Scientist: The target is a YcgL domain-containing protein from Gammaproteobacteria: MYIFSVTAKTRHDIEGFSKGQEVPFIVYINFKDLYGAEKLCQIFVIKEGFYDVVIEKRKLITEKSLQDQSLVEKDKALQEALKTGYTIQLFSRH

The starting antibody Fv is: VH: EVTLKESGPALVKPTQTLTLTCTFSGFRLRIPFLGVGWIRQPPGKALEWLANIDYDDEKNYNPSLKNRLTISKDTSKNQVVLTMTNMDPVDTATYYCARAFSAKYDVWGQGTMVTVSS VL: DIQMTQSPSSLSASVGDRVTITCLASEDVDGRLAWYQQKPGKAPKLLIYAARFRESGVPSRFSGSGSGTDYTLTISSLQPEDFATYYCQQAGGTSWTFGGGTKVEIK

Here is the predicted structure of the unmutated complex.
Amino acid sequence: MYIFSVTAKTRHDIEGFSKGQEVPFIVYINFKDLYGAEKLCQIFVIKEGFYDVVIEKRKLITEKSLQDQSLVEKDKALQEALKTGYTIQLFSRH
Amino acid sequence: EVTLKESGPALVKPTQTLTLTCTFSGFRLRIPFLGVGWIRQPPGKALEWLANIDYDDEKNYNPSLKNRLTISKDTSKNQVVLTMTNMDPVDTATYYCARAFSAKYDVWGQGTMVTVSS
Amino acid sequence: DIQMTQSPSSLSASVGDRVTITCLASEDVDGRLAWYQQKPGKAPKLLIYAARFRESGVPSRFSGSGSGTDYTLTISSLQPEDFATYYCQQAGGTSWTFGGGTKVEIK
């Protein structure tokens, strides 16, 4: 599992952001290979209506960490990504 | 609302250890890519980075000061603590804590002035 | 440790002028560069992150550009509220570094 800090521009007005505005995300990708996870991250963010995608940081969630039930129970976005393959969270500056 | 506030002594004597506490609200330090950093600014001078601590307890220090700095967090209290040993008058500055998100500081505390004098 | 050279250290400009501030990194920072505005007696305020993205609420006259080692902050038409000191900050490595600052003063 990889998590990414991402910024992209919105194609449309959305809650809290105007067309063309920069939007920050935290993206979870349930994939083993970093290169593949980065491509999936870009694809899914673009599919959600964004462009000019930049991955600022990346972090591997190891298999050992995924087996730690206390960590998994506290992270709903991680749980969703384990079930569906990915999670995209808009990160509000508020 | 995201806020951070620095607290600690306004005056320390040379050779003493400075302990600063950053108390924050409006976010949890468990969110991926979040962290807290410490930055200082001597009067009339540039910003100087001191240290960061992130959500997974990774700690990074200014290499020229790392023998004097210790950063720690108490996630249950929403606090980050910076300790700086062997204070000298040249360490007189305003000390800021700031929320790090990814590669930037998006929210800053108001700063606290620390004077090192006999 | 990545050193940041910020230029100029100060400049004088008039309202409506185009202002350009440059930061040069000693190593490639891979676009992990932020710009801050600081007014006297205030904490710094984030303007630009990831070299080219505006923070929420930052006017469109502020723009960032650059890659590798060379980065630029541009104010397209200087306003009275823009007289301040500007800092770049790199996060290309594990240690972060601020530039020396650029004071923008009224001419």
């Amino acid at each position: 599992m990889y998590i990414f800090s991402v910024t992209a521009k919105t194609r449309h007005d959305i809650e809290g952001f105007s067309k063309g505005q920069e939007v920050p995300f935290i993206v979870y990708i349930n994939f083993k290979d970093l290169y593949g996870a980065e491509k999936l991250c870009q694809i899914f963010v673009i599919k959600e209506g964004f462009y000019d995608v930049v991955i600022e940081k990346r972090k591997l969630i190891t298999e050992k960490s995924l087996q730690d039930q206390s960590l998994v129970e506290k992270d709903k976005a991680l749980q969703e990504a384990l079930k569906t393959g990915y999670t995209i969270q808009l990160f509000s500056r508020h | 609302e995201v806020t951070l506030k620095e607290s600690g002594p306004a005056l320390v004597k040379p050779t003493q250890t400075l302990t600063l506490t950053c108390t924050f609200s409006g976010f949890r330090l468990r969110i991926p890519f979040l962290g807290v950093g410490w930055i200082r600014q001597p009067p009339g001078k540039a910003l100087e980075w001191l240290a960061n601590i992130d959500y997974d307890d990774e700690k990074n220090y200014n290499p020229s000061l790392k023998n004097r700095l210790t950063i720690s967090k108490d996630t249950s209290k929403n606090q980050v603590v910076l300790t700086m040993t062997n204070m000298d008058p040249v360490d007189t500055a305003t000390y800021y804590c700031a929320r790090a998100f990814s590669a930037k500081y998006d929210v800053w505390g108001q700063g606290t002035m620390v004077t090192v004098s006999s | 440790d990545i050193q940041m050279t910020q230029s100029p250290s100060s400049l004088s400009a008039s309202v409506g002028d185009r202002v350009t501030i440059t930061c040069l990194a000693s190593e490639d920072v891979d676009g992990r560069l932020a710009w801050y505005q600081q007014k006297p007696g205030k904490a710094p305020k984030l303007l630009i992150y990831a070299a080219r993205f505006r923070e929420s609420g930052v006017p469109s006259r502020f723009s960032g550009s650059g890659s590798g080692t060379d980065y630029t902050l541009t104010i397209s038409s200087l306003q009275p509220e823009d007289f301040a000191t500007y800092y770049c900050q790199q996060a290309g490595g594990t240690s972060w570094t601020f530039g020396g600052g650029t004071k923008v003063e009224i001419k």

Where do they meet?

Colleague: Mostly on the target's strands. VH covers a hydrophobic patch of Ile3, Ile26 and Phe91 and a basic stretch from Lys57 to Lys59. VL lies over Thr7, Glu22 and Val54, and both chains reach Glu56. Binder residues carry VH or VL, the others are the target's, and numbering is sequential along each chain. All structures and binding outcomes here are computer predictions, not measurements.

Scientist: The first mutant combines VH P32S and VL R54L. The proline rests on Ile3 and Ile26, while the arginine grazes Glu22. Do these edits strengthen binding?

Colleague: No, predicted binding gets much weaker, so the start remains the running best. No reliable pose emerges. The proline may both cover the patch and stiffen its loop, but neither edit is tested alone.

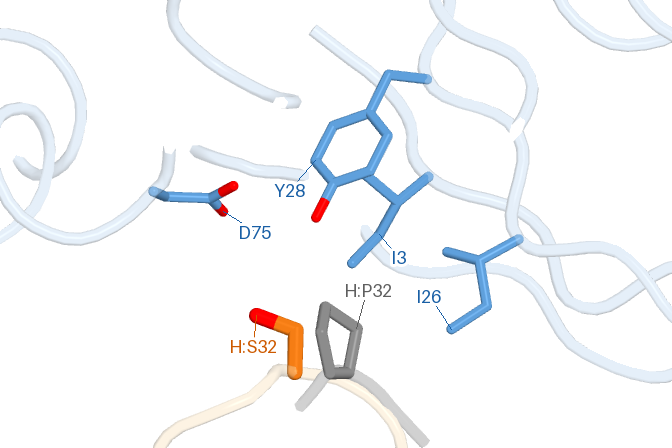
VH P32S is overlaid on the earlier pose, with the old side chain gray, the new one orange, and target Ile3, Ile26, Tyr28 and Asp75 blue. In every panel, a dashed line is a polar contact in that particular model; the text counts only contacts that most of the models share.

Scientist: VH Lys104 forms a salt bridge with Glu56. Would swapping the running best for the VH K104R mutant improve our hit?

Colleague: Yes, a predicted improvement, and it carries forward. Arginine keeps the bridge, despite sitting near the positive Arg93, and VL Arg54 gains a backbone hydrogen bond to Glu22. The broader guanidinium group may engage Glu56 better.

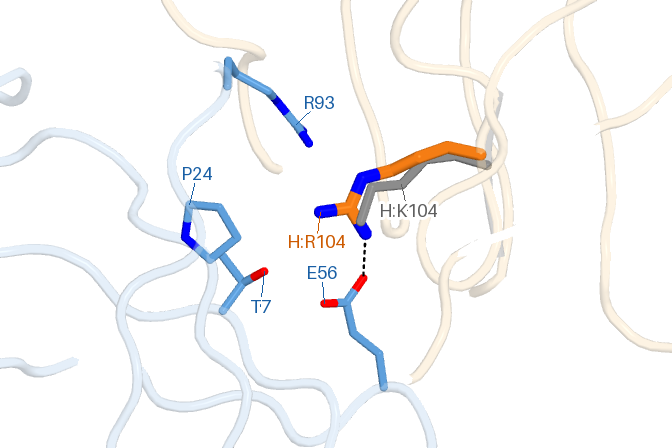
VH K104R is shown with target Thr7, Pro24, Glu56 and Arg93.

Scientist: VH Phe33 nestles among Ile3, Phe4, Ser5 and the basic stretch. VL Arg52 pairs with Asp52 near Lys9, and VL Phe53 covers Thr7, Glu22 and Val54. Is VH F33M with VL R52T and F53K neutral?

Colleague: No, it's predicted to be highly detrimental, and the binder cannot be placed with confidence. Removing two aromatic rings and a salt bridge probably strips away too much.

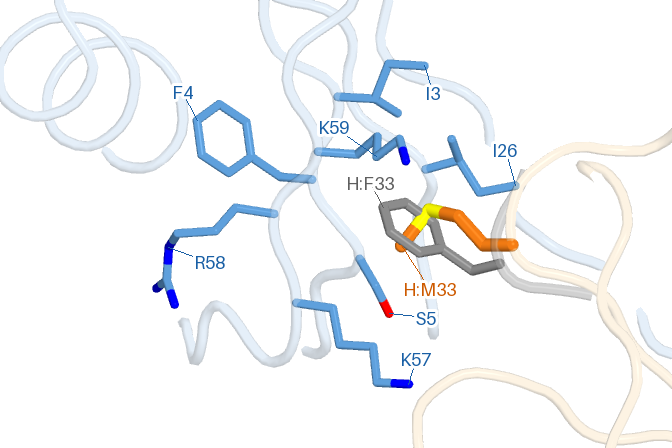
VH F33M is overlaid on the earlier pose among target Ile3, Phe4, Ser5, Ile26 and Lys57 to Lys59.

Scientist: VH Arg30 brushes Lys74, VH Asp54 has no stable partner, and VL Arg54 makes that backbone bond to Glu22. I'm worried VH R30D and D54E with VL R54F might wreck binding. Should I be?

Colleague: No, they're expected to enhance it, and this becomes the running best. VH Glu54 bridges to Lys57 and Lys59, plausibly because glutamate reaches farther. VL Phe54 keeps the backbone bond, and VH Asp30 makes no lasting contact. The credit can't be assigned to one edit.

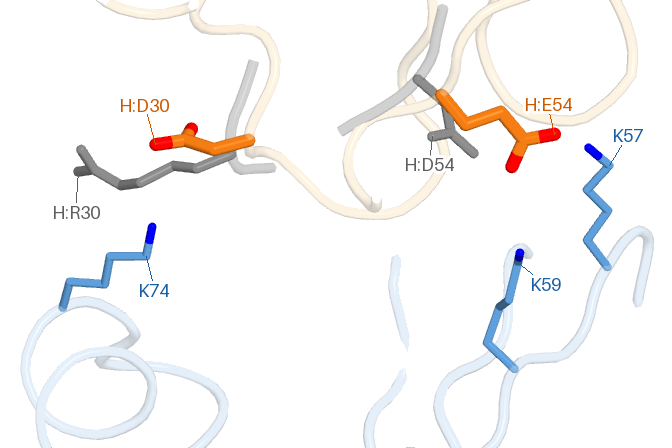
VH D54E and R30D appear with target Lys57, Lys59 and Lys74.

Scientist: With VH Asp30 unengaged and VH Ala103 only skimming Lys57, do VH D30R and A103T strengthen binding?

Colleague: Yes, modelled binding strengthens, and both edits carry forward. VH Thr103 lies against Glu56 and hydrogen-bonds to it, while the restored arginine merely brushes Lys74. VH Tyr55 also gains contact with Lys59. The threonine's hydroxyl is a likely contributor, though it isn't isolated.

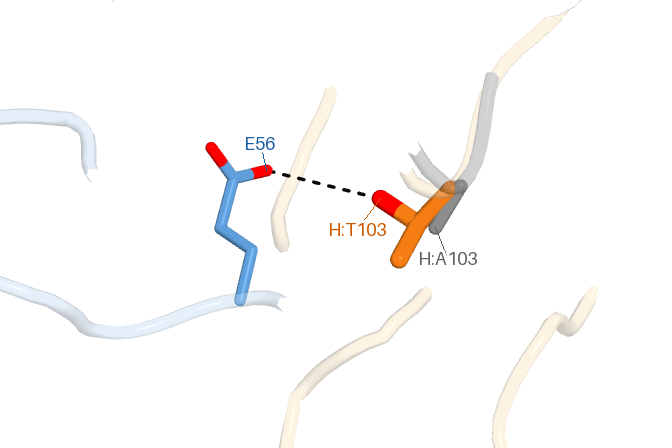
VH A103T is shown beside target Glu56.

Scientist: VL Ala50 touches Glu56, VL Phe53 covers Thr7, Lys9, Glu22 and Val54, and VL Phe54 holds Glu22. Would switching to VL A50R, F53Y and F54A improve our hit?

Colleague: No, a large predicted setback. The arginine touches Glu56 without forming a salt bridge, the tyrosine loses Lys9 and Val54, and the alanine releases Glu22. VH Thr103 also stops packing against Glu56, so crowding there may contribute.

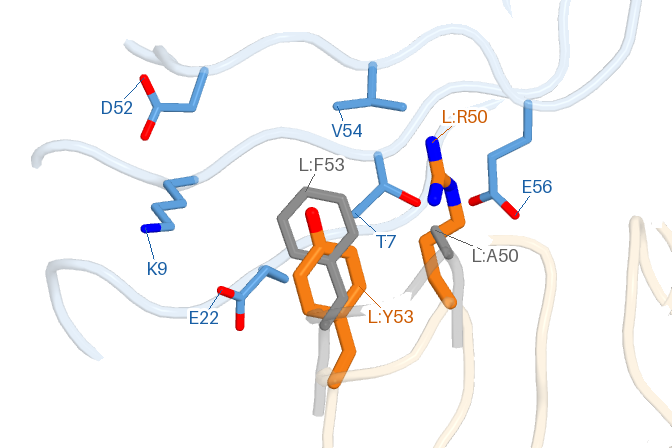
VL F53Y and A50R appear with target Thr7, Lys9, Glu22, Asp52, Val54 and Glu56.

Scientist: VH Phe33 spans the hydrophobic patch and basic stretch, and VH Phe101 rests on Ile26 and Phe91. Is VH F33G with F101R a neutral change?

Colleague: No, it's computed to be very harmful, leaving no trustworthy pose. Glycine probably leaves a cavity, while arginine brings charge to a nonpolar surface.

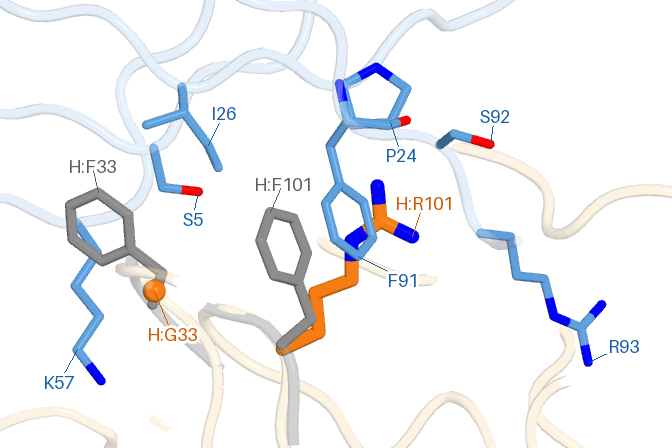
VH F33G and F101R are overlaid on the earlier pose near target Ser5, Ile26, Lys57 and Phe91.

Scientist: VL Glu55 has a salt bridge with Arg93. Should I worry that VL E55Q might wreck binding?

Colleague: No, it seems to leave predicted binding alone, and the running best stands. Glutamine loses the bridge, while VH Arg99 gains contact with Phe91. Either that compensates or the bridge is worth little.

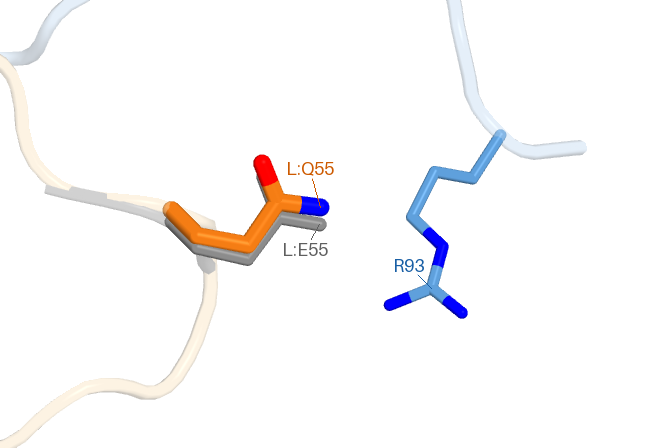
VL E55Q is shown with target Arg93.

Scientist: VL F53M replaces the ring lying over Thr7, Lys9, Glu22 and Val54. Does it strengthen binding?

Colleague: No, computed binding stays about the same, so the phenylalanine remains. Methionine keeps those contacts except Lys9, and VL Tyr49 gains a hydrogen bond to Thr7. A flexible hydrophobic side chain can apparently stand in for the ring.

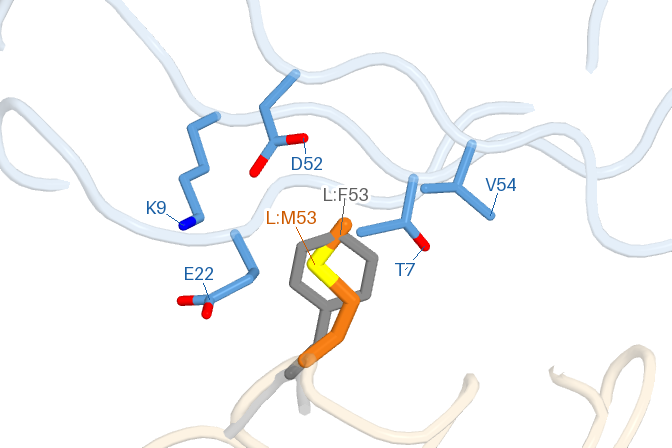
VL F53M appears with target Thr7, Lys9, Glu22, Asp52 and Val54.

Scientist: Back to VL Glu55 and its bridge to Arg93: would the VL E55S mutant improve our hit?

Colleague: No, it's predicted to be a lateral change and isn't kept. Serine makes no steady contact, and VH Arg99 loses its hydrogen bond to the Arg93 backbone. Together with the glutamine result, this suggests the bridge adds little, perhaps because water competes for those charges.

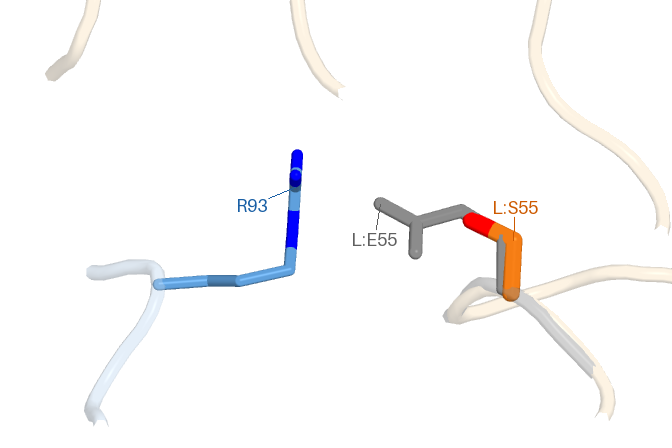
VL E55S is shown with target Arg93.

Scientist: VL Phe54 leans on Glu22 and makes a backbone hydrogen bond to it. Is VL F54Y neutral?

Colleague: Yes, neutral in the prediction, and the running best is unchanged. Tyrosine preserves both interactions, and its hydroxyl apparently finds nothing useful to do.

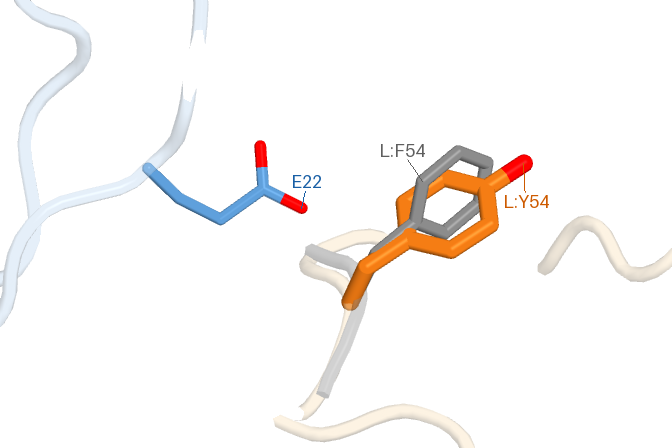
VL F54Y is shown beside target Glu22.

Scientist: VH Gly26 only just reaches His94. I'm worried VH G26N might spoil binding. Should I be?

Colleague: No, modelled binding hardly moves, and the glycine stays. Asparagine has no persistent target contact, so this position is probably peripheral.

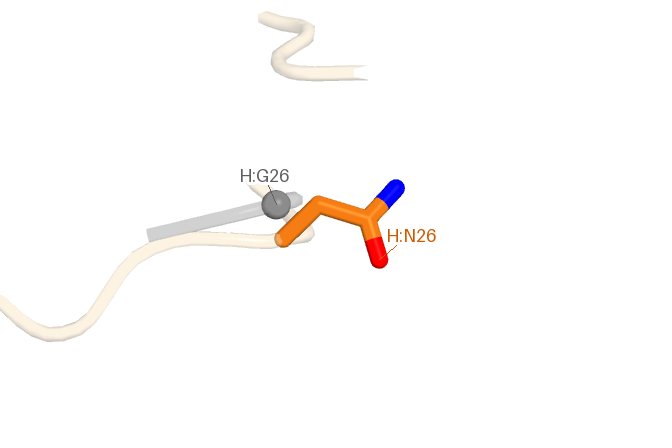
VH G26N is shown with no target residue close enough to draw.

Scientist: VL Arg52 pairs with Asp52, VL Phe54 holds Glu22, and VL Ala91 has no stable target contact. Do VL R52S, F54L and A91G strengthen binding?

Colleague: No, predicted binding gets far weaker. Serine loses the salt bridge and just grazes Glu22, leucine keeps only the backbone bond, and glycine remains unengaged. VL Tyr49 also loses Glu56. The missing bridge and looser packing may together weaken VL's grip.

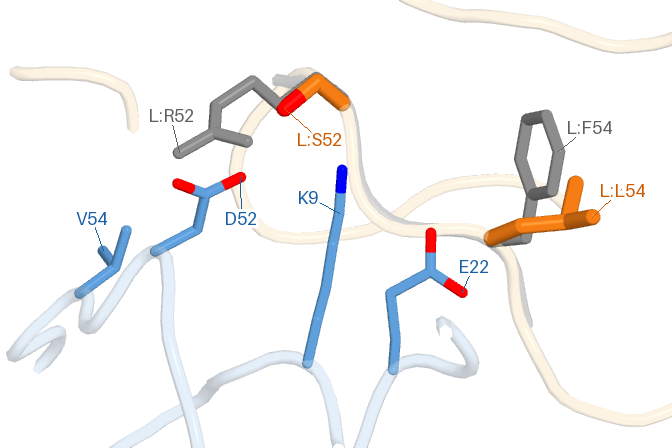
VL R52S and F54L appear with target Lys9, Glu22, Asp52 and Val54.

Scientist: VH Phe33 and Phe101 together cover Ile3, Ile26 and Phe91. Would swapping to VH F33G with F101I improve our hit?

Colleague: No, a major setback is predicted. The binder adopts a different pose, with glycine skimming Pro24 and Ile26, and isoleucine against Thr7, Glu22, Val23 and Pro24. Keeping VH position 101 hydrophobic seems insufficient when both rings are gone.

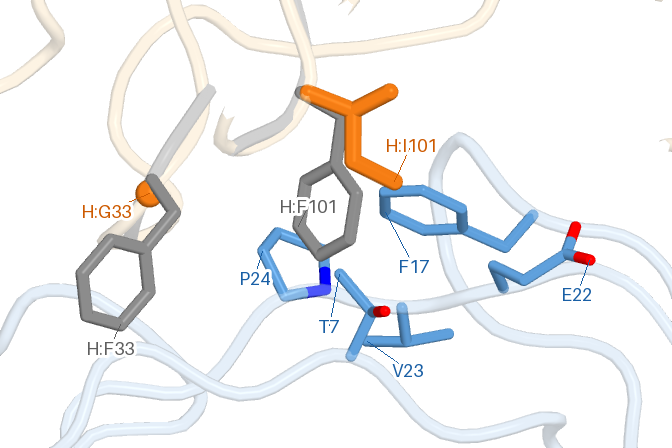
VH F33G and F101I appear near target Thr7, Phe17, Glu22, Val23 and Pro24, with the old binder overlaid on the new pose.

Scientist: VL Val29 has no lasting target contact, while VL Arg52 and Phe54 hold Asp52 and Glu22. Is VL V29I with R52S and F54R neutral?

Colleague: No, it's predicted to be detrimental. Isoleucine stays unengaged, serine again loses Asp52, and arginine keeps the backbone bond without packing against Glu22. These recurring losses suggest that the bridge, the ring or both matter. The contacts don't explain why the drop is smaller than with the other VL R52S mutant.

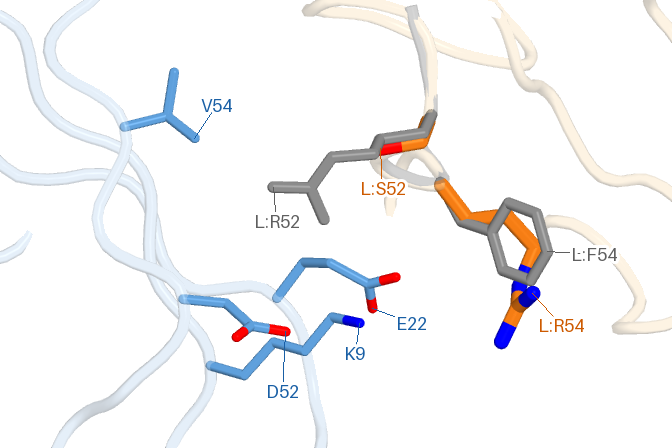
VL R52S and F54R appear with target Lys9, Glu22, Asp52 and Val54.

Scientist: Which design ranks highest overall?

Colleague: The one carrying VH D54E, A103T and K104R with VL R54F. It has a confidently modelled interface and is predicted to bind far better than the start: VH: EVTLKESGPALVKPTQTLTLTCTFSGFRLRIPFLGVGWIRQPPGKALEWLANIEYDDEKNYNPSLKNRLTISKDTSKNQVVLTMTNMDPVDTATYYCARAFSTRYDVWGQGTMVTVSS VL: DIQMTQSPSSLSASVGDRVTITCLASEDVDGRLAWYQQKPGKAPKLLIYAARFFESGVPSRFSGSGSGTDYTLTISSLQPEDFATYYCQQAGGTSWTFGGGTKVEIK

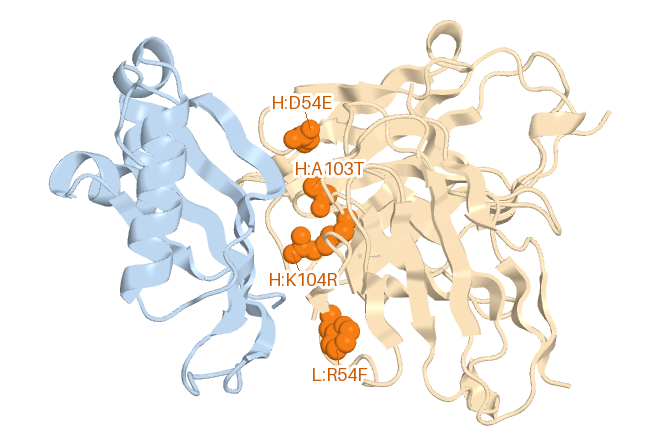
The whole final complex shows the target pale blue, the binder pale orange, and side chains differing from the start as orange spheres.

Scientist: So what does this target want from a binder?

Colleague: The predictions favor hydrophobic cover over Ile3, Ile26 and Phe91, supplied by VH Pro32, Phe33, Leu34 and Phe101. They also favor complementary polar partners: acidic VH Glu54, Asp56 and Glu58 facing the basic stretch, and VH Thr103 and Arg104 meeting Glu56. Only VH K104R shows a benefit in isolation.

On VL, they favor Arg52 opposite target Asp52, phenylalanine or methionine at position 53, and phenylalanine or tyrosine at 54. VL position 55 and VH position 26 tolerate the edits tried. Avoid stripping the VH rings or proline, dropping the bridge to Asp52, or putting positive charge at VL positions 50 and 53, though each of those warnings rests on combined edits.